# Fitting a minibinder to a DUF2258 domain-containing protein

The site on this DUF2258 domain-containing protein mixes oily and charged chemistry. Its helices present leucines and aromatic rings among lysines, arginines and glutamates, so a binder must cover nonpolar surface without stranding charges away from water. Our starting binder has 66 residues, forming two helices and a tail. All structures and binding effects here are computed, not measured, and may be mistaken.

Target sequence: MKETFWESFMPLTQRFKISPTSKGAIFKLKRWFYLNFFTKISAEVKERNKQAWLELSRRLIDEINRRGASDKPARITLEYEKGANNEFTPLRATVELMEIKPLEVFTIELGKEERKVEEKTGEAEILKAQLSQLLKKAQELGISVEELIKRQS

Starting binder: SELEEAVEELMNELFDLYERAEELFDEFRNIDSEELKEEKKEIYELMMIIESILDKELGFEKFFFQ

Predicted structure:
Amino acid sequence: MKETFWESFMPLTQRFKISPTSKGAIFKLKRWFYLNFFTKISAEVKERNKQAWLELSRRLIDEINRRGASDKPARITLEYEKGANNEFTPLRATVELMEIKPLEVFTIELGKEERKVEEKTGEAEILKAQLSQLLKKAQELGISVEELIKRQS
Amino acid sequence: SELEEAVEELMNELFDLYERAEELFDEFRNIDSEELKEEKKEIYELMMIIESILDKELGFEKFFFQ
């Protein structure tokens, strides 16, 4: 019983993958928070967890802005506590801001050089088509998205 | 409920789409091609749109990057 209680208050660590931008690093943290501390959580605990998330997010964004680093590659490591009722308490966030530069660039010609570029030029259209399908689902569920699309253009 | 499950599924699909877009953006990072320059910009803008949708639906206040 004491060991179980003690483990409930032990600090936990989540180390995320490197993201191409600090915005993306915070997005990975956001997804992790949503899945672990926001879905299928009682309304009272959900609201507490949301406030803890907003404070964490605000402080991370403030520090990234202060450094002018929103577009820098980054990795976040979060130390936190998980309460017995899935209460989220962030304790420490460590942000590794990086510059990614190639050590060396060399090319091997194998006779099919154009294929790579052509294969990648259509991938944005695929993602846009998938987003359009998800927006239709959102409308069917009663979620308004048209204003958001205009604001992001 | 059935509605709650559908909304959760939609949210997870939006999260997945963002992460796919980010992976593609990362693949383009070191490619020096005029043909991919506009593609990179469009992918980044798509990521921003998806995040705005997620934040609004979850009731997460948006804090501004510089």

Each trial mutates the best design so far, called the parent sequence. Mutations always refer to the binder.

## 1. F65I

F65, in the binder's tail, rests against target K23, I26, I61, I64 and S70. In silico, F65I should leave affinity about the same, and the parent sequence stays. Isoleucine makes no steady target contact, which suggests that the ring's many contacts overstate its importance.

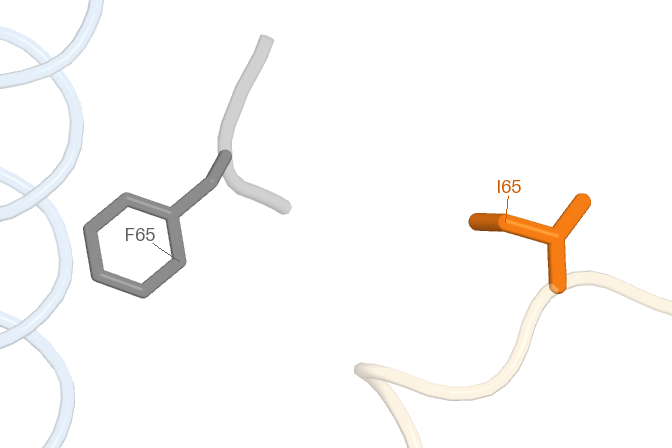
F65I, with the old binder laid onto the new pose: the old side chain is gray and the new one orange, while target residues, blue in close-ups, are too distant to be drawn. The close-ups each come from a single predicted structure, whose polar contacts are dashed; the description keeps to bonds found in a majority of the models.

## 2. E8T, R29M, E61M and F65W

In the first helix, E8 touches target T39 and pairs with K40, while R29 lies against target P20. In the tail, E61 grazes target L54 and F65 sits as before. These mutations likely make a looser binder than the parent sequence and are dropped.

T8 keeps only T39, and M29 leaves the target. M61 reaches target K30 and W53, and W65 meets target I61 and N65. Binder E51 also loses its salt bridge to target K30. Lost charge pairs may outweigh the new packing, but no mutation is isolated.

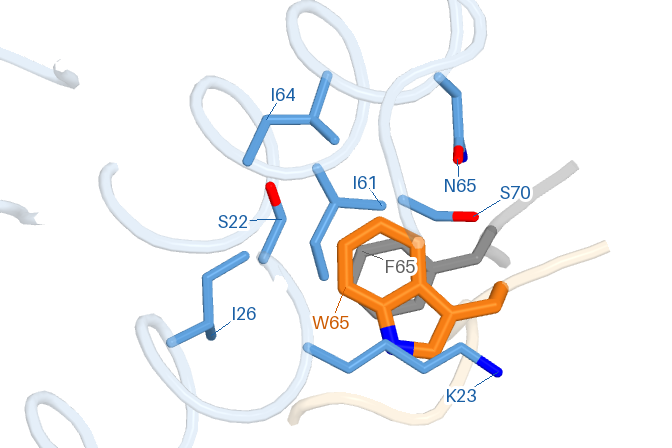
F65W beside target K23, I26, I61, I64, N65 and S70.

## 3. D32G

D32 lies in the loop between the helices, without steady target contact. Checked in silico, D32G looks like an upgrade, and it enters the parent sequence.

Glycine makes no steady contact either, but binder E22 gains a hydrogen bond to the backbone of target T21. Glycine tolerates unusual backbone angles, so it may ease the turn and let the helices settle.

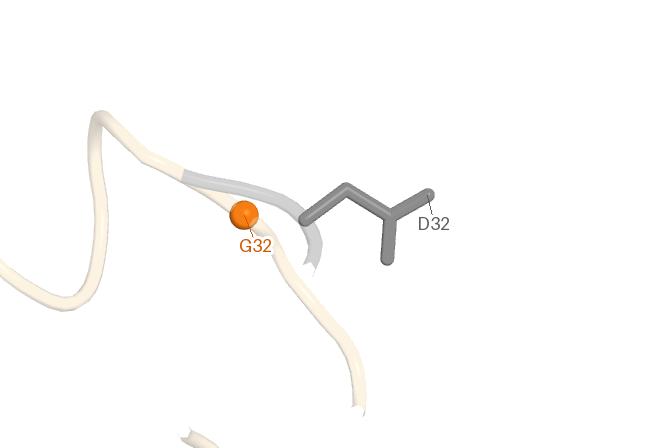
D32G, with the old binder laid onto the new pose and no target residue near enough to draw.

## 4. E5K, E13N, A21D and F65S

In the first helix, E5 has no steady partner, E13 touches target L134 and pairs with K137, and A21 brushes target L127. F65 occupies its tail site. Relative to the parent sequence, predicted binding deteriorates sharply, and the set is discarded.

The variant cannot be placed on the target with confidence, so its contacts are unknown. Removing a salt bridge and putting aspartate near a leucine are both plausible costs.

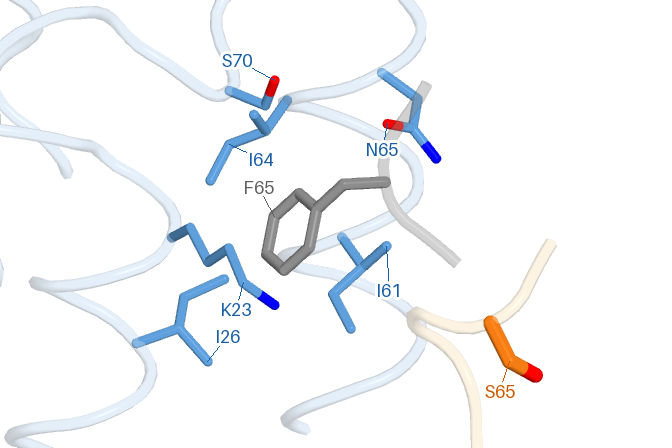
F65S, laid onto the earlier design's pose, with target K23, I26, I61, I64, N65 and S70.

## 5. R20P, E22Q, I31Y and L54F

R20 lies on target L127 and hydrogen-bonds to Q130. E22 contacts target P20 and T21, I31 grazes target K120, and L54, in the second helix, meets target F27. Modelled with the target, this variant seems a weaker binder and is set aside.

Q22 preserves the glutamate's contacts, Y31 bonds to target K116, and F54 adds target K30. Proline at 20 keeps L127 but loses Q130. Lacking a backbone NH, it may also disturb the helix, although the blame cannot be pinned on it.

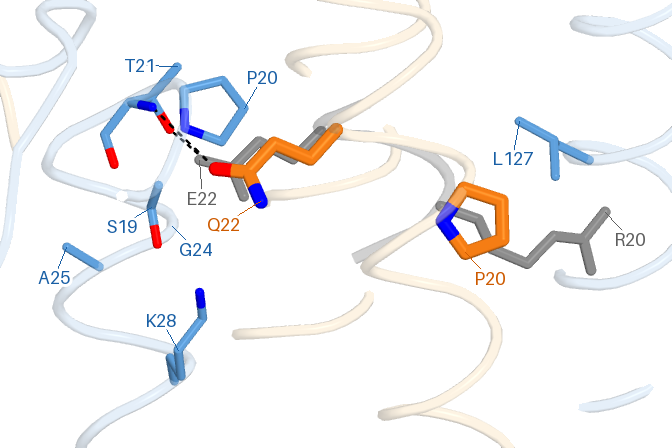
E22Q and R20P near target P20, T21, K28 and L127.

## 6. R29Q

In the current parent sequence, R29 hydrogen-bonds to the backbone of target P20 and D71. With R29Q in place, predicted binding is weaker, so arginine stays.

Glutamine has no steady target contact, and binder E22 loses its bonds to target T21. Arginine's reach and multiple hydrogen-bond donors probably secure this end of the helix to the target's loops. Methionine also failed to engage here in trial 2.

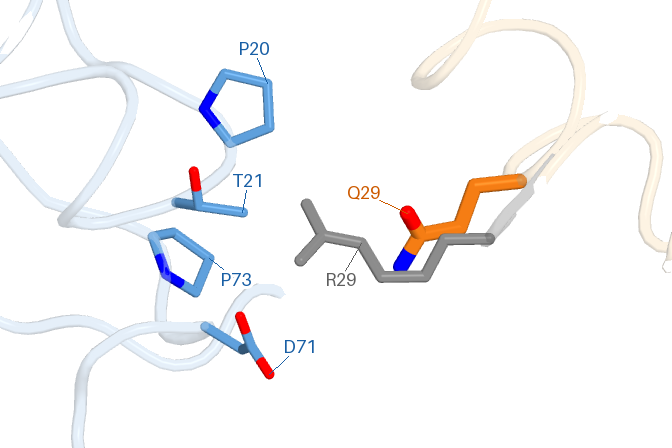
R29Q with target P20, T21, D71 and P73.

## 7. Y18F and D55W

Y18, in the first helix, sits against target F27, while D55, in the second, forms a salt bridge with target K30. In silico, the pair should lower affinity greatly, and neither is kept.

F18 touches target K23, G24 and F27, and W55 spreads over target K30, S57 and I61. Broader contact need not help: losing the tyrosine hydroxyl or the charge that complements K30 could cost more than the packing returns.

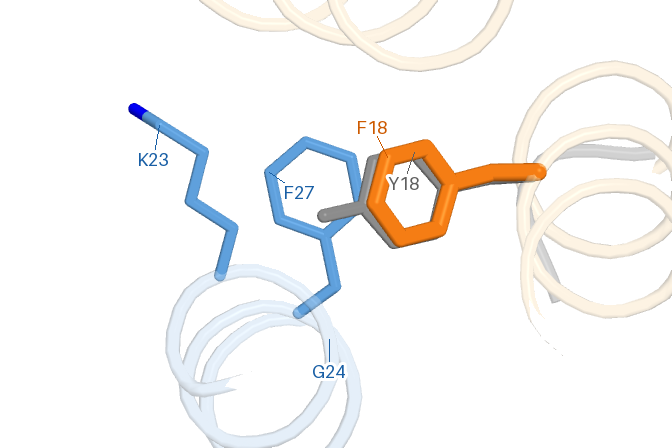
Y18F next to target K23, G24 and F27.

## 8. N12M

N12, in the first helix, only skims target R31, Y34 and L35. N12M likely makes the binder neither tighter nor looser, leaving the parent sequence unchanged.

Methionine settles against target Y34 and L35, while binder L17 loses target L127. The gain and loss may cancel.

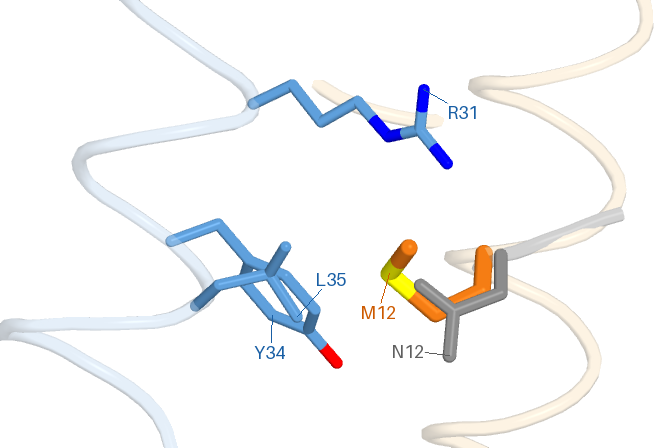
N12M alongside target R31, Y34 and L35.

## 9. L3W, D26L, I49F and D55Q

In the first helix, L3 grazes target L141 and D26 rests on target P20. In the second, I49 brushes target L131 and L148, and D55 pairs with target K30. Checked in silico, the combination looks like a major downgrade and is dropped.

W3 bonds to the backbone of L141, L26 keeps P20, and F49 contacts target L131, L135, L148 and Q152. Q55 loses the salt bridge, and binder E22 and F25 lose contacts at target P20 and T21. Both variants replacing D55 fare very poorly, hinting that its charge matters, though neither changes it alone.

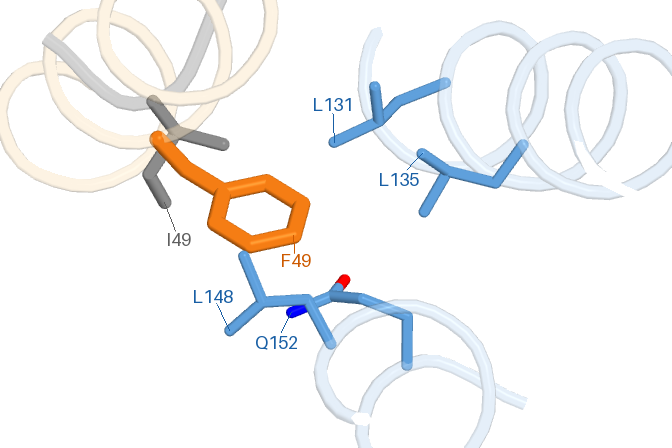
I49F among target L131, L135, L148 and Q152.

## 10. E5A and F28W

E5 has no steady target contact, and F28, late in the first helix, leans on target K120. Relative to the parent sequence, computed binding deteriorates, so both mutations are left behind.

A5 stays unengaged, and W28 adds target A124. However, binder L24 loses target L127 and E22 loses its bonds to target T21. The larger ring may displace its neighbours, though a contribution from E5A cannot be excluded.

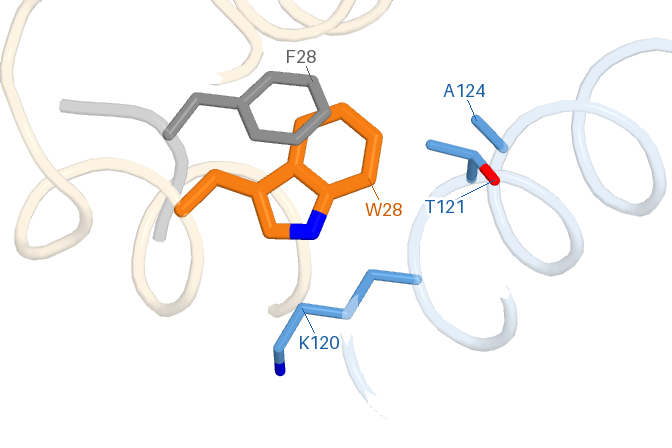
F28W by target K120, T121 and A124.

## 11. L58M and F60I

L58 ends the second helix against target Y34 and F38. Just beyond it, F60 contacts target K30, F33, F38, K50, W53 and L54. The modelled variant appears to be a stronger binder and becomes the parent sequence.

M58 now reaches target F33 and W53 as well as Y34 and F38, while I60 keeps only target K50 and L54. The smaller residue at 60 may make room for flexible methionine among the aromatic rings, so the credit belongs to the pair.

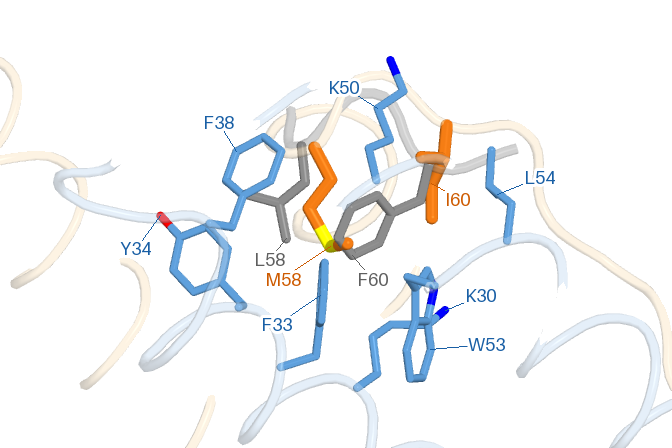
F60I and L58M with target K30, F33, Y34, F38, K50, W53 and L54.

## 12. E22D

E22 now lies against target P20 and forms a salt bridge with K28. With E22D in place, binding is expected to be weaker, and glutamate is retained.

Aspartate keeps P20 and bonds to target T21, while binder E19 takes over K28. The charge is unchanged, so the shorter reach is a likely cause, though these contacts explain the loss only partly.

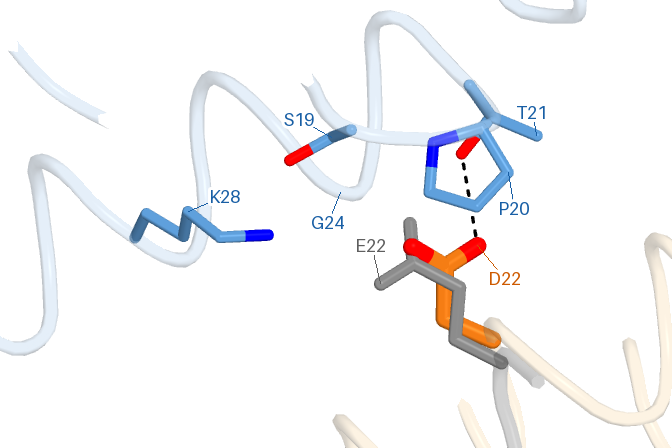
E22D near target P20, T21, G24 and K28.

## 13. R20S, L24V, M58V and F65S

R20 contacts target L127 and Q130, and L24 covers target E123, A124 and L127. M58 sits in the target's aromatic cluster, and F65 in its tail site. In silico, these mutations should lower affinity substantially, and they are discarded.

S20 scarcely reaches L127, V24 retains only L127, and V58 and S65 have no steady contact. Every side chain shrinks, so the loss may be cumulative.

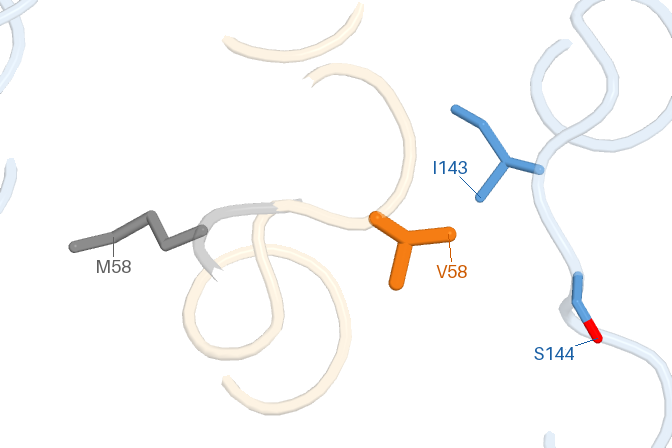
M58V, with the old binder laid onto the new pose, near target I143 and S144.

## 14. E51A, E57Q, M58I and F63W

E51 pairs with target K23 and K30 and touches F27, while E57 hydrogen-bonds to target Y34. M58 lies among the aromatics, and F63 rests on target L54, R58 and I61. This set likely makes a much looser binder and is not carried forward.

A51 loses both salt bridges, Q57 only grazes target I143, and W63 only grazes target I61. I58 contacts target K30, Y34 and F38 but misses F33 and W53. Like valine, isoleucine branches near the backbone and may fit poorly here, but the other losses could be equally responsible.

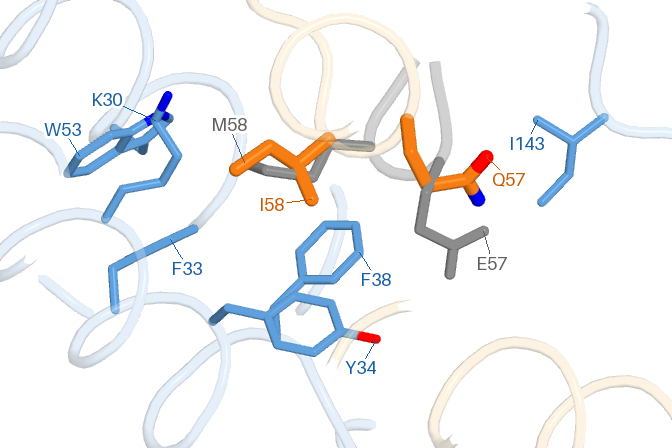
M58I and E57Q with target K30, F33, Y34, F38, W53 and I143.

## 15. I53D

I53, in the second helix, sits against target L135. Checked in silico, I53D looks like a downgrade, so isoleucine stays.

Aspartate hardly reaches L135, and contacts shift along the first helix. This nonpolar patch probably offers a carboxylate little compensation for the water it would shed.

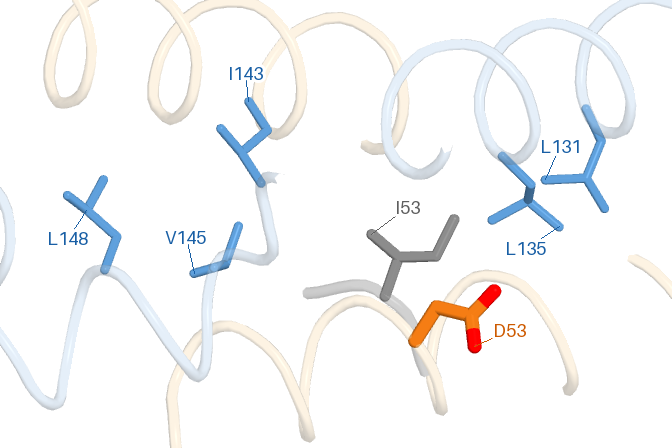
I53D facing target L131, L135, I143, V145 and L148.

## 16. L3K, E45N, S52E and K62Y

L3 grazes target L141. In the second helix, E45 pairs with target R151 and S52 touches target L148, while K62, in the tail, has no steady partner. Relative to the parent sequence, predicted binding improves, and all four are kept.

E52 retains L148 and takes over the salt bridge to R151, which N45 only brushes. K3 still grazes L141, and Y62 skims target K23 and K30. Binder Y18, E22 and Y44 gain hydrogen bonds to target K23, T21 and S70, respectively, although E51 loses target K30. Position 52 may be the better place for the acid, but no variant tests that alone.

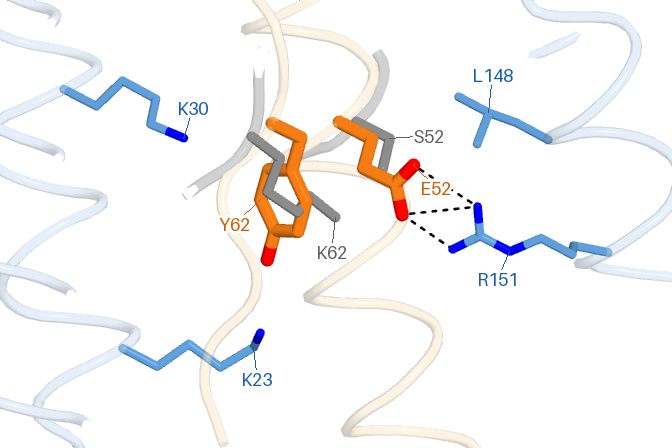
S52E and K62Y with target K23, K30, L148 and R151.

## What this target wants from a binder

The best design comes from trial 16 and carries L3K, D32G, E45N, S52E, L58M, F60I and K62Y. Its modelled interface is confident, and it is predicted to bind far better than the starting design.

Final binder: SEKEEAVEELMNELFDLYERAEELFDEFRNIGSEELKEEKKEIYNLMMIIEEILDKEMGIEYFFFQ

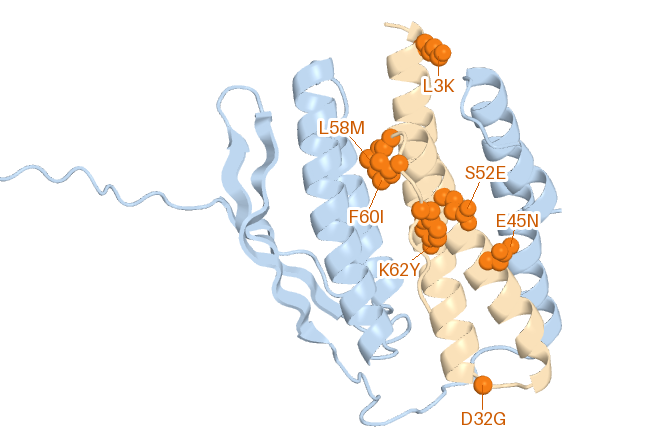
The final complex, with the target pale blue, the binder pale orange and side chains that differ from the start as orange spheres.

The predictions favor nonpolar side chains along the target's leucine-rich surface, from L127 to L148. Binder L10, L14, L17, L24, L46, I49 and I53 cover it, although only position 53 is tested alone. Binder F15, Y18, I50 and L54 meet target F27. At the target's F33, Y34 and F38 cluster, the models favor methionine at 58 together with isoleucine at 60.

Among polar positions, single mutations support arginine at 29, reaching the target's loop backbone, and glutamate over aspartate at 22. Glycine is favored in the turn at 32. With less certainty, the predictions favor acids at binder positions 13, 51, 52 and 55, facing target K137, K23, R151 and K30, respectively.

The predictions argue against putting charge on the leucine patch, shortening polar side chains that must reach a partner, or adding bulk at the expense of existing bonds. Contact alone is a poor guide: N12M adds packing and F65I removes it, yet neither appreciably changes predicted binding.